# Interface edits in a minibinder against ribosomal protein uS17

The starting design was a 74-residue minibinder that laid two helices across the strands of small ribosomal subunit protein uS17 from Campylobacter hominis. All structures and outcomes described here were computed, and none was measured in a laboratory.

Target sequence: MAFKREIHGLVVKKAGDKTATILVERRVMHPRYRKFVKKFKKYLVHDEKNAVKIGDTISAVECRPLSAKKSFRLKAVLKAGVE

Starting design: GEPEEAERALRAALQFAKEKAEGDLEVYYDLAGEMFELLLEEYPSEATRRMLRRAFPRILQEVADEIEEENHHH

In silico complex, binder last:
Amino acid sequence: MAFKREIHGLVVKKAGDKTATILVERRVMHPRYRKFVKKFKKYLVHDEKNAVKIGDTISAVECRPLSAKKSFRLKAVLKAGVE
Amino acid sequence: GEPEEAERALRAALQFAKEKAEGDLEVYYDLAGEMFELLLEEYPSEATRRMLRRAFPRILQEVADEIEEENHHH
């Protein structure tokens, strides 16, 4: 049974119908200082019901590619954005 | 509209950076800068980019002030 990746990130754009762009934290080794620093990466997440809003923190799970750049789908809204 | 959405995204992003910085102002500034650059990529309209560049220093400082205030309350 294959293990599917789960990511957590901030919704920063509604990138069309049923699609959201999220920013996900990652830790990378700084090549010069040789210590971990925090970086962000963008992911496209499928949101079948258009449930997410800009500012929400969500979880998404890996799925079969739904389009060339979209291979994650919404699992849960972890924290709703504040007005 | 798009400018309202972009400003909402900028504010959310800087609050997210604050959350990830865990009270460390230098980490906050580094993360905030990176998130700002990523937002500019998502909003390529020149009018929206100009608004974001104008708003960023103000919101950056607003959130930095929150961090400093929280560091003085236990």
């Amino acid at each position: 049974m294959a293990f599917k990746r789960e990511i957590h990130g901030l919704v920063v754009k509604k990138a069309g119908d049923k699609t959201a762009t999220i920013l996900v934290e990652r830790r990378v080794m700084h090549p010069r200082y040789r210590k971990f620093v925090k970086k962000f990466k963008k992911y496209l997440v499928h949101d079948e019901k258009n449930a997410v809003k800009i500012g929400d923190t969500i979880s998404a799970v890996e799925c079969r590619p739904l389009s060339a750049k979209k291979s994650f789908r919404l699992k849960a809204v972890l924290k709703a954005g504040v007005e | 509209g798009e400018p309202e959405e972009a400003e909402r995204a900028l504010r959310a992003a800087l609050q997210f950076a604050k959350e990830k910085a865990e009270g460390d102002l230098e980490v906050y500034y580094d993360l905030a800068g990176e998130m700002f650059e990523l937002l500019l990529e998502e909003y390529p309209s020149e009018a929206t980019r100009r608004m974001l560049r104008r708003a960023f220093p103000r919101i950056l400082q607003e959130v930095a002030d929150e961090i400093e205030e929280e560091n003085h309350h236990h």

The binder's first helix ran over target Ile54, Val12 and Leu10. Its second helix covered target Leu23 and the stretch from Lys38 to Lys42, with binder Phe16, Leu31, Met35 and Leu38 gathered around target Phe40. Binder Glu42 and the loop residue Tyr43 met the target near Val12 and Lys13.

## Round 1: glutamine in place of Glu34

With glutamine in place of binder Glu34, predicted affinity rose relative to the starting design. The second-helix glutamate had rested against target Lys39 and Phe40, hydrogen bonding to the Phe40 backbone. Glutamine kept that bond and also bonded to the backbone of target Lys38. An amide both donates and accepts hydrogen bonds, which probably suited this exposed strand. The variant became the current lead.

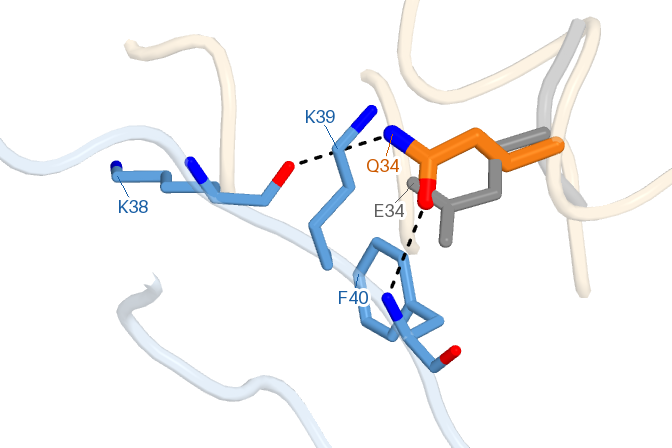
Glutamine (orange) in place of binder Glu34 (gray), beside target Lys38, Lys39 and Phe40 (blue). Each close-up shows one of several predicted models, with close polar atoms joined by dashes; only those that persist from model to model count as bonds in the text.

## Round 2: phenylalanine in place of Leu39

Phenylalanine in place of binder Leu39 was predicted to be roughly neutral for binding. Both side chains reached target Val12 from the second helix, suggesting room for either hydrophobic group. Among other shifts, a salt bridge formed between binder Glu22 and target Lys38, while that between binder Glu19 and target Lys79 disappeared. The edit was not kept.

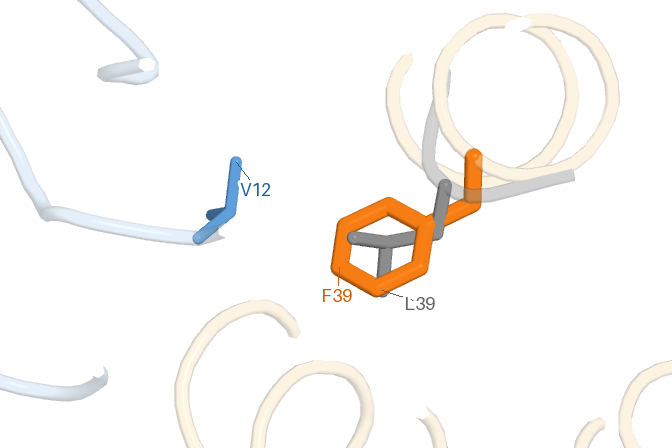
Phenylalanine in place of binder Leu39, beside target Val12.

## Round 3: tryptophan in place of Gln34

The variant with tryptophan in place of binder Gln34 was expected to bind far less strongly than the current lead. The ring lay against target Lys39 and Phe40, but the backbone hydrogen bonds were gone. Bulk apparently could not substitute for polar pairing with the strand, and glutamine stayed.

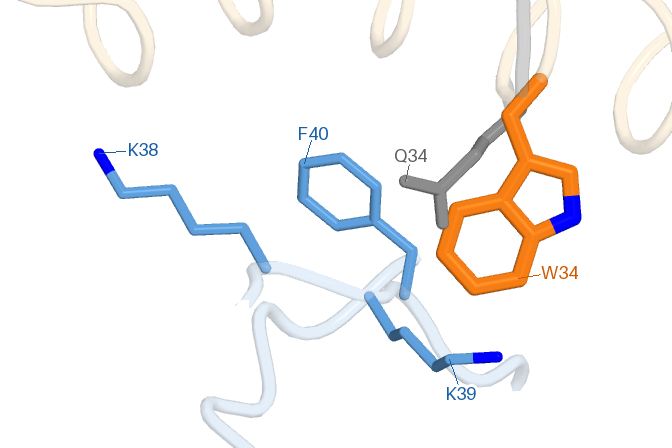
Tryptophan in place of binder Gln34, with target Lys38, Lys39 and Phe40.

## Round 4: phenylalanine in place of Glu5, histidine in place of Glu41

For the binder carrying Phe5 and His41, computed affinity fell. Phenylalanine, in the first helix, touched target Ile54 as glutamate had. Histidine, in the second, gave up the salt bridge to target Lys42, and binder Glu42 lost its hydrogen bond to target Thr21. The missing charge pair may have mattered, although neither edit was tested alone. Both were dropped.

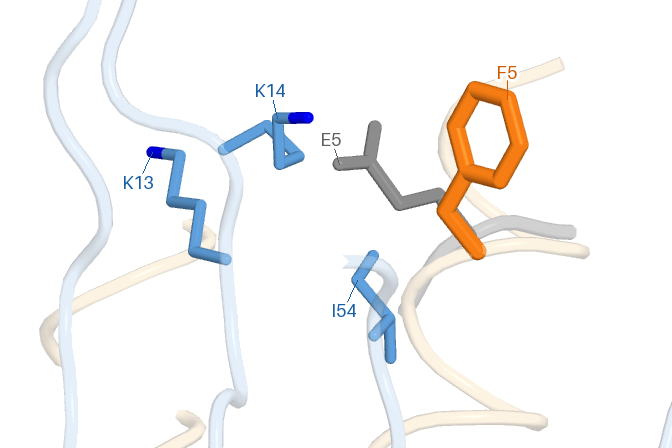
Phenylalanine in place of binder Glu5, with target Lys13, Lys14 and Ile54.

## Round 5: aspartate in place of Glu5, arginine in place of Tyr29

Together, binder Asp5 and Arg29 were predicted to benefit binding. Aspartate preserved the contact with target Ile54, while position 29, in the second helix, had no stable contact with the target before or after. The contacts therefore did not explain the gain. Both edits entered the current lead.

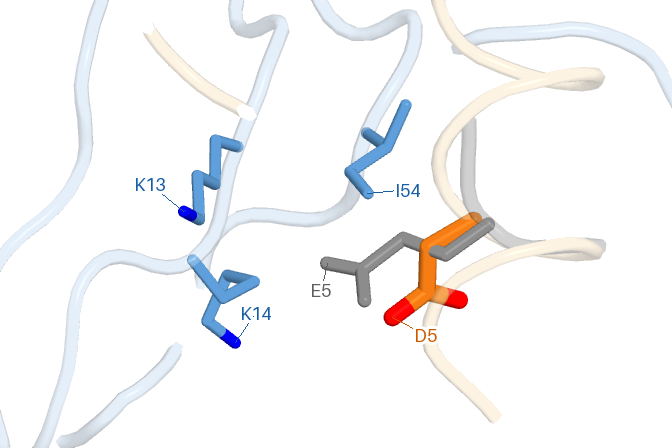
Aspartate in place of binder Glu5, with target Lys13, Lys14 and Ile54.

## Round 6: asparagine in place of Glu42

The variant with asparagine in place of binder Glu42 was expected to bind less strongly. From the end of the second helix, glutamate had hydrogen bonded to target Thr21 and formed a salt bridge with target Lys42. Asparagine retained only the backbone hydrogen bond to target Lys13, probably because it was too short to reach the other partners. Glutamate was kept.

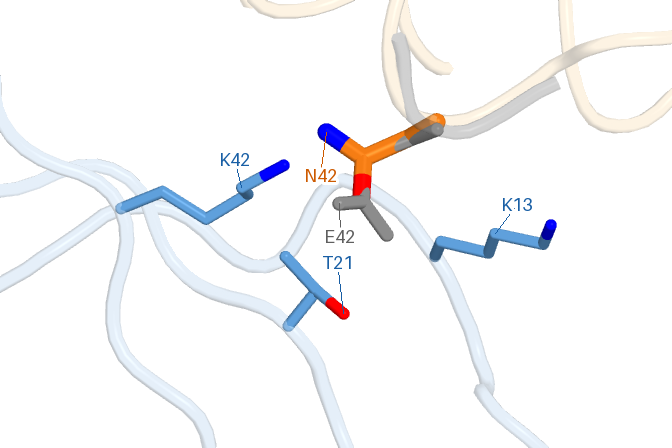
Asparagine in place of binder Glu42, near target Lys13, Thr21 and Lys42.

## Round 7: tryptophan in place of Gln34, glutamate in place of Tyr43

With Trp34 and Glu43 in the binder, predicted affinity fell sharply. The binder adopted a different pose, in which tryptophan lay against target Leu23, Phe40 and Lys42 and bonded to the backbone of Phe40 but not Lys38. Tyrosine had bonded to the backbone of target Val12 and leaned on Lys13, whereas glutamate found no lasting partner. Either edit could have contributed, and neither was kept.

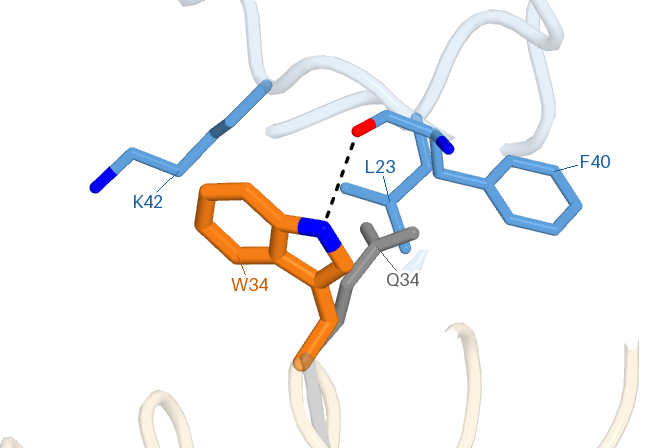
Tryptophan in place of binder Gln34, near target Leu23, Phe40 and Lys42, with the previous binder overlaid on the new pose.

## Round 8: tryptophan in place of Glu42

Tryptophan in place of binder Glu42 was modelled as strongly detrimental to binding. It spread over target Val12, Thr21, Leu23 and Lys42, but forfeited the Thr21 hydrogen bond and the salt bridge. Binder Leu38 also lost contact with target Phe40 and Lys42, suggesting that the large ring disturbed neighbouring packing. The current lead was unchanged.

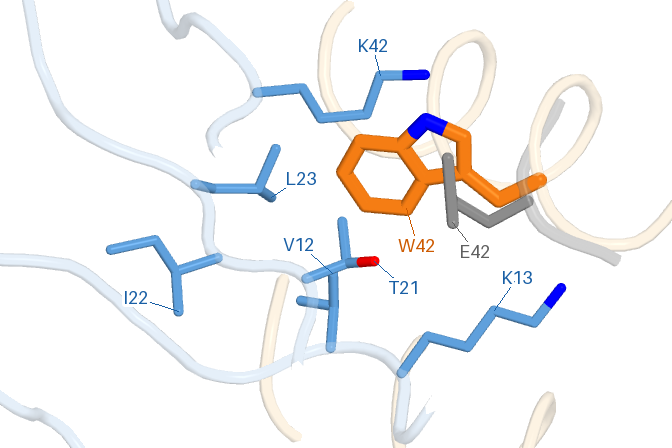
Tryptophan in place of binder Glu42, among target Val12, Lys13, Thr21, Leu23 and Lys42.

## Round 9: valine in place of Phe16, glutamine in place of Glu42

The binder with Val16 and Gln42 was expected to bind about as strongly as the current lead. Valine still reached target Leu10 and Phe40 from the first helix. Glutamine lost the salt bridge but still touched target Lys42 and hydrogen bonded to Thr21. Length and hydrogen bonding may thus have counted for more than charge at position 42, although the paired edit left this uncertain. Neither was carried forward.

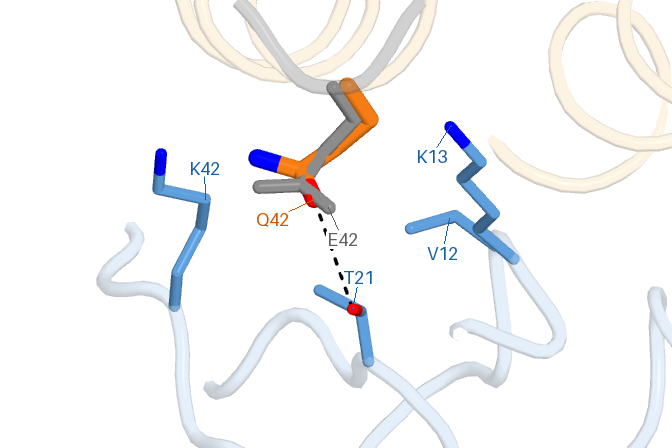
Glutamine in place of binder Glu42, with target Val12, Lys13, Thr21 and Lys42.

## Round 10: glycine in place of Pro44

With glycine in place of binder Pro44, computed affinity stayed about level. The loop proline had only grazed target Lys13, and glycine made no persistent contact, consistent with a peripheral position. Proline was retained.

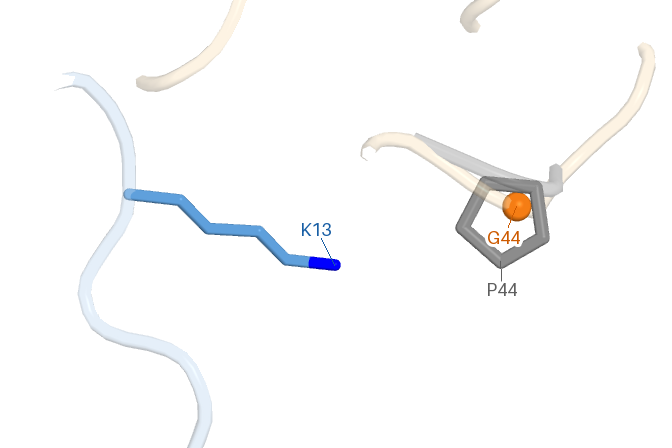
Glycine in place of binder Pro44, near target Lys13.

## Round 11: isoleucine in place of Asp5, valine in place of Tyr43

Binder Ile5 and Val43 were together predicted to be very harmful to binding. Isoleucine only brushed target Ile54, and valine, lacking tyrosine's reach and hydroxyl, lost target Val12 and Lys13. Binder Arg8 and Ala9 also lost their packing, while Glu42 exchanged its bond to target Thr21 for a salt bridge with Lys13. This end of the interface appeared to loosen, and both edits were discarded.

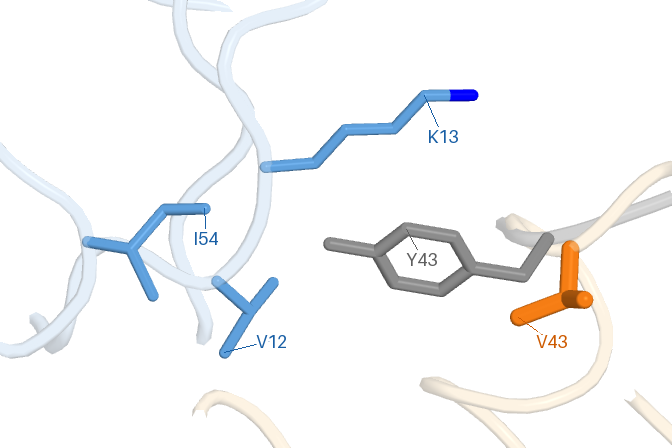
Valine in place of binder Tyr43, with target Val12, Lys13 and Ile54.

## Round 12: tyrosine in place of Asp5, tryptophan in place of Tyr43

The binder with Tyr5 and Trp43 was expected to bind less strongly. Tyr5 scarcely reached target Ile54. Tryptophan kept an aromatic ring against target Lys13 but made no bond to the Val12 backbone, hinting that the original hydroxyl mattered. The two effects could not be separated, and the current lead stood.

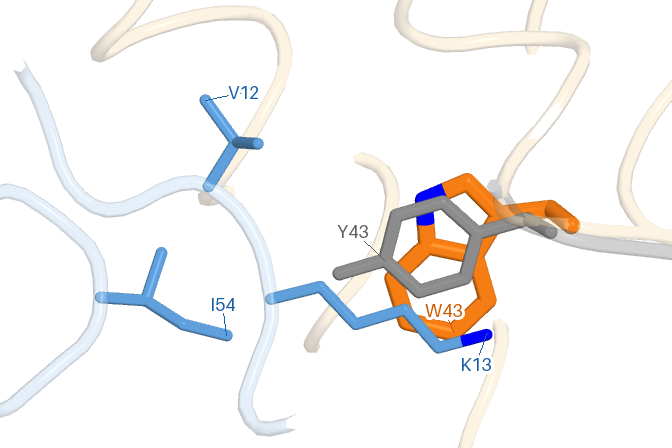
Tryptophan in place of binder Tyr43, with target Val12, Lys13 and Ile54.

## Round 13: arginine in place of Ala12

With arginine in place of binder Ala12, predicted affinity fell. The first-helix alanine had sat against target Leu10. Arginine kept that contact and bonded to the backbone of target Gly55, but brought its positive charge close to target Lys79. Repulsion plausibly outweighed the new bond, and alanine remained.

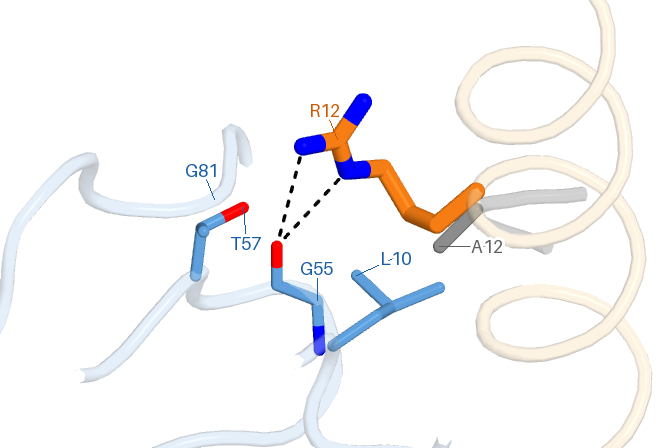
Arginine in place of binder Ala12, near target Leu10 and Gly55.

## Round 14: glutamate in place of Leu38, aspartate in place of Tyr43

Binder Glu38 and Asp43 were together modelled as strongly detrimental to binding. In the second helix, glutamate gained a salt bridge with target Lys42 but lost leucine's contact with Phe40. Aspartate kept none of tyrosine's contacts. Hydrogen bonds from binder Gln34 to target Phe40 and from binder Glu42 to target Thr21 also vanished. The new charge pair apparently could not offset these losses, and neither edit was kept.

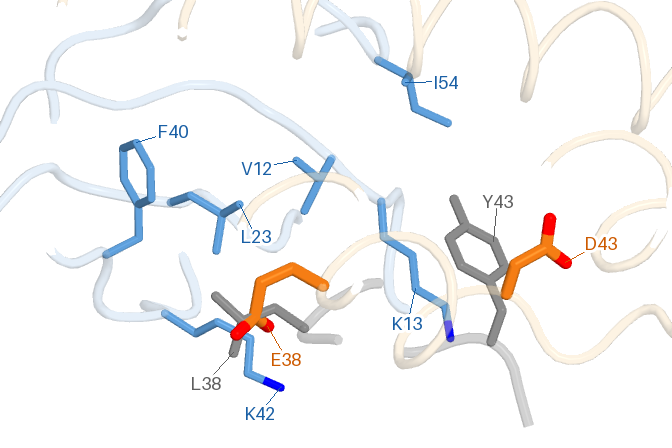
Glutamate and aspartate in place of binder Leu38 and Tyr43, with target Val12, Lys13, Leu23, Phe40 and Lys42.

## Round 15: glutamine in place of Glu19, glutamate in place of Leu39

The binder with Gln19 and Glu39 was expected to bind far less strongly. Previously, Glu19 in the first helix had paired with target Lys79, and Leu39 had covered target Val12. The variant could not be placed reliably on the target, so its contacts were unknown. A charge facing nonpolar Val12 was one possible cause. Both edits were dropped.

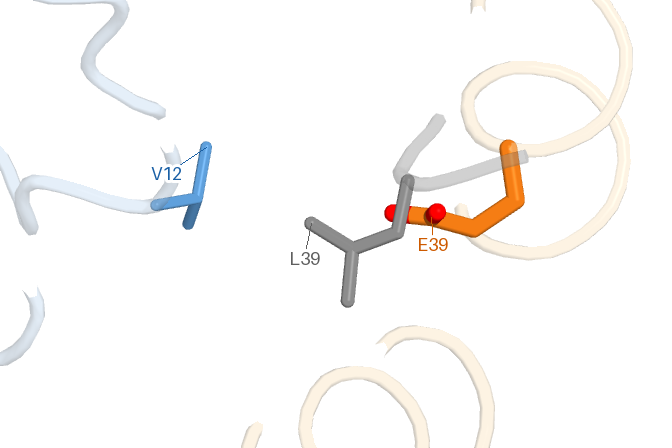
Glutamate in place of binder Leu39, with target Val12.

## Round 16: alanine in place of Met35

With alanine in place of binder Met35, computed affinity rose. The second-helix methionine had touched target Leu23 and Phe40, whereas alanine reached only Phe40. However, binder Phe16 now met target Leu23, and binder Ala17 and Lys20 settled against target Phe40. The smaller side chain probably let the first helix approach more closely. The edit joined the current lead.

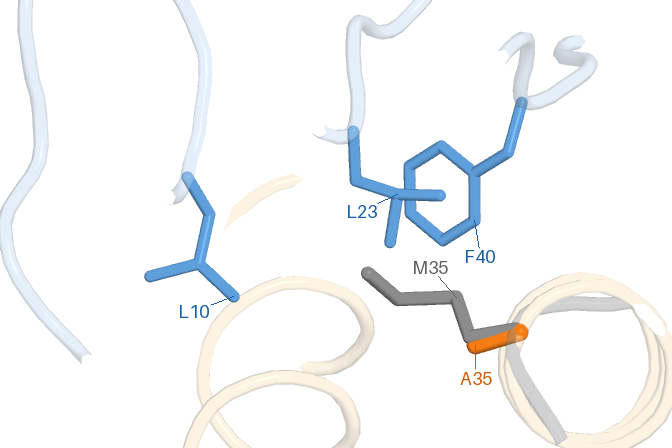
Alanine in place of binder Met35, with target Leu10, Leu23 and Phe40.

## Final design and target preferences

The best design of the series carried Asp5, Arg29, Gln34 and Ala35. It was predicted to bind far better than the start, through a confidently modelled interface.

Final design: GEPEDAERALRAALQFAKEKAEGDLEVYRDLAGQAFELLLEEYPSEATRRMLRRAFPRILQEVADEIEEENHHH

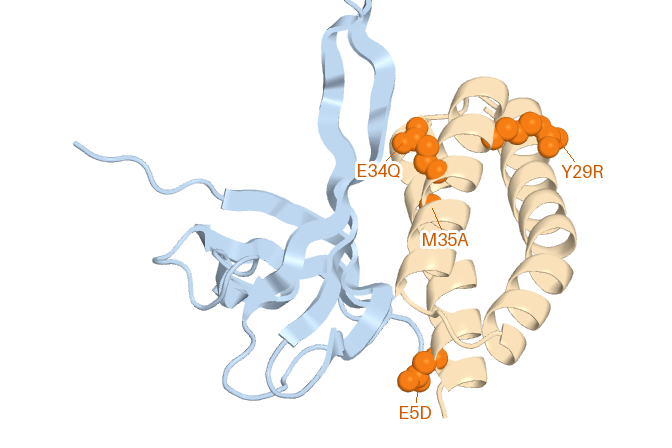
The final complex, with the target pale blue, the binder pale orange and side chains that differ from the start as orange spheres.

The predictions favored nonpolar cover for target Leu10, Val12, Leu23 and Phe40, supplied by hydrophobic side chains at binder positions 16, 38 and 39 and small alanines at 12 and 35. Around this patch they favored polar groups of the proper reach: glutamine at 34 for the backbone of target Lys38 and Phe40, and glutamate or perhaps glutamine at 42 for target Thr21. Paired edits also pointed to keeping binder Tyr43 against target Val12 and Lys13, and binder Glu41 opposite target Lys42. The predictions disfavored tryptophan at binder positions 34 and 42, the shorter asparagine at 42, arginine at 12 and, less certainly, acidic side chains at 38, 39 and 43.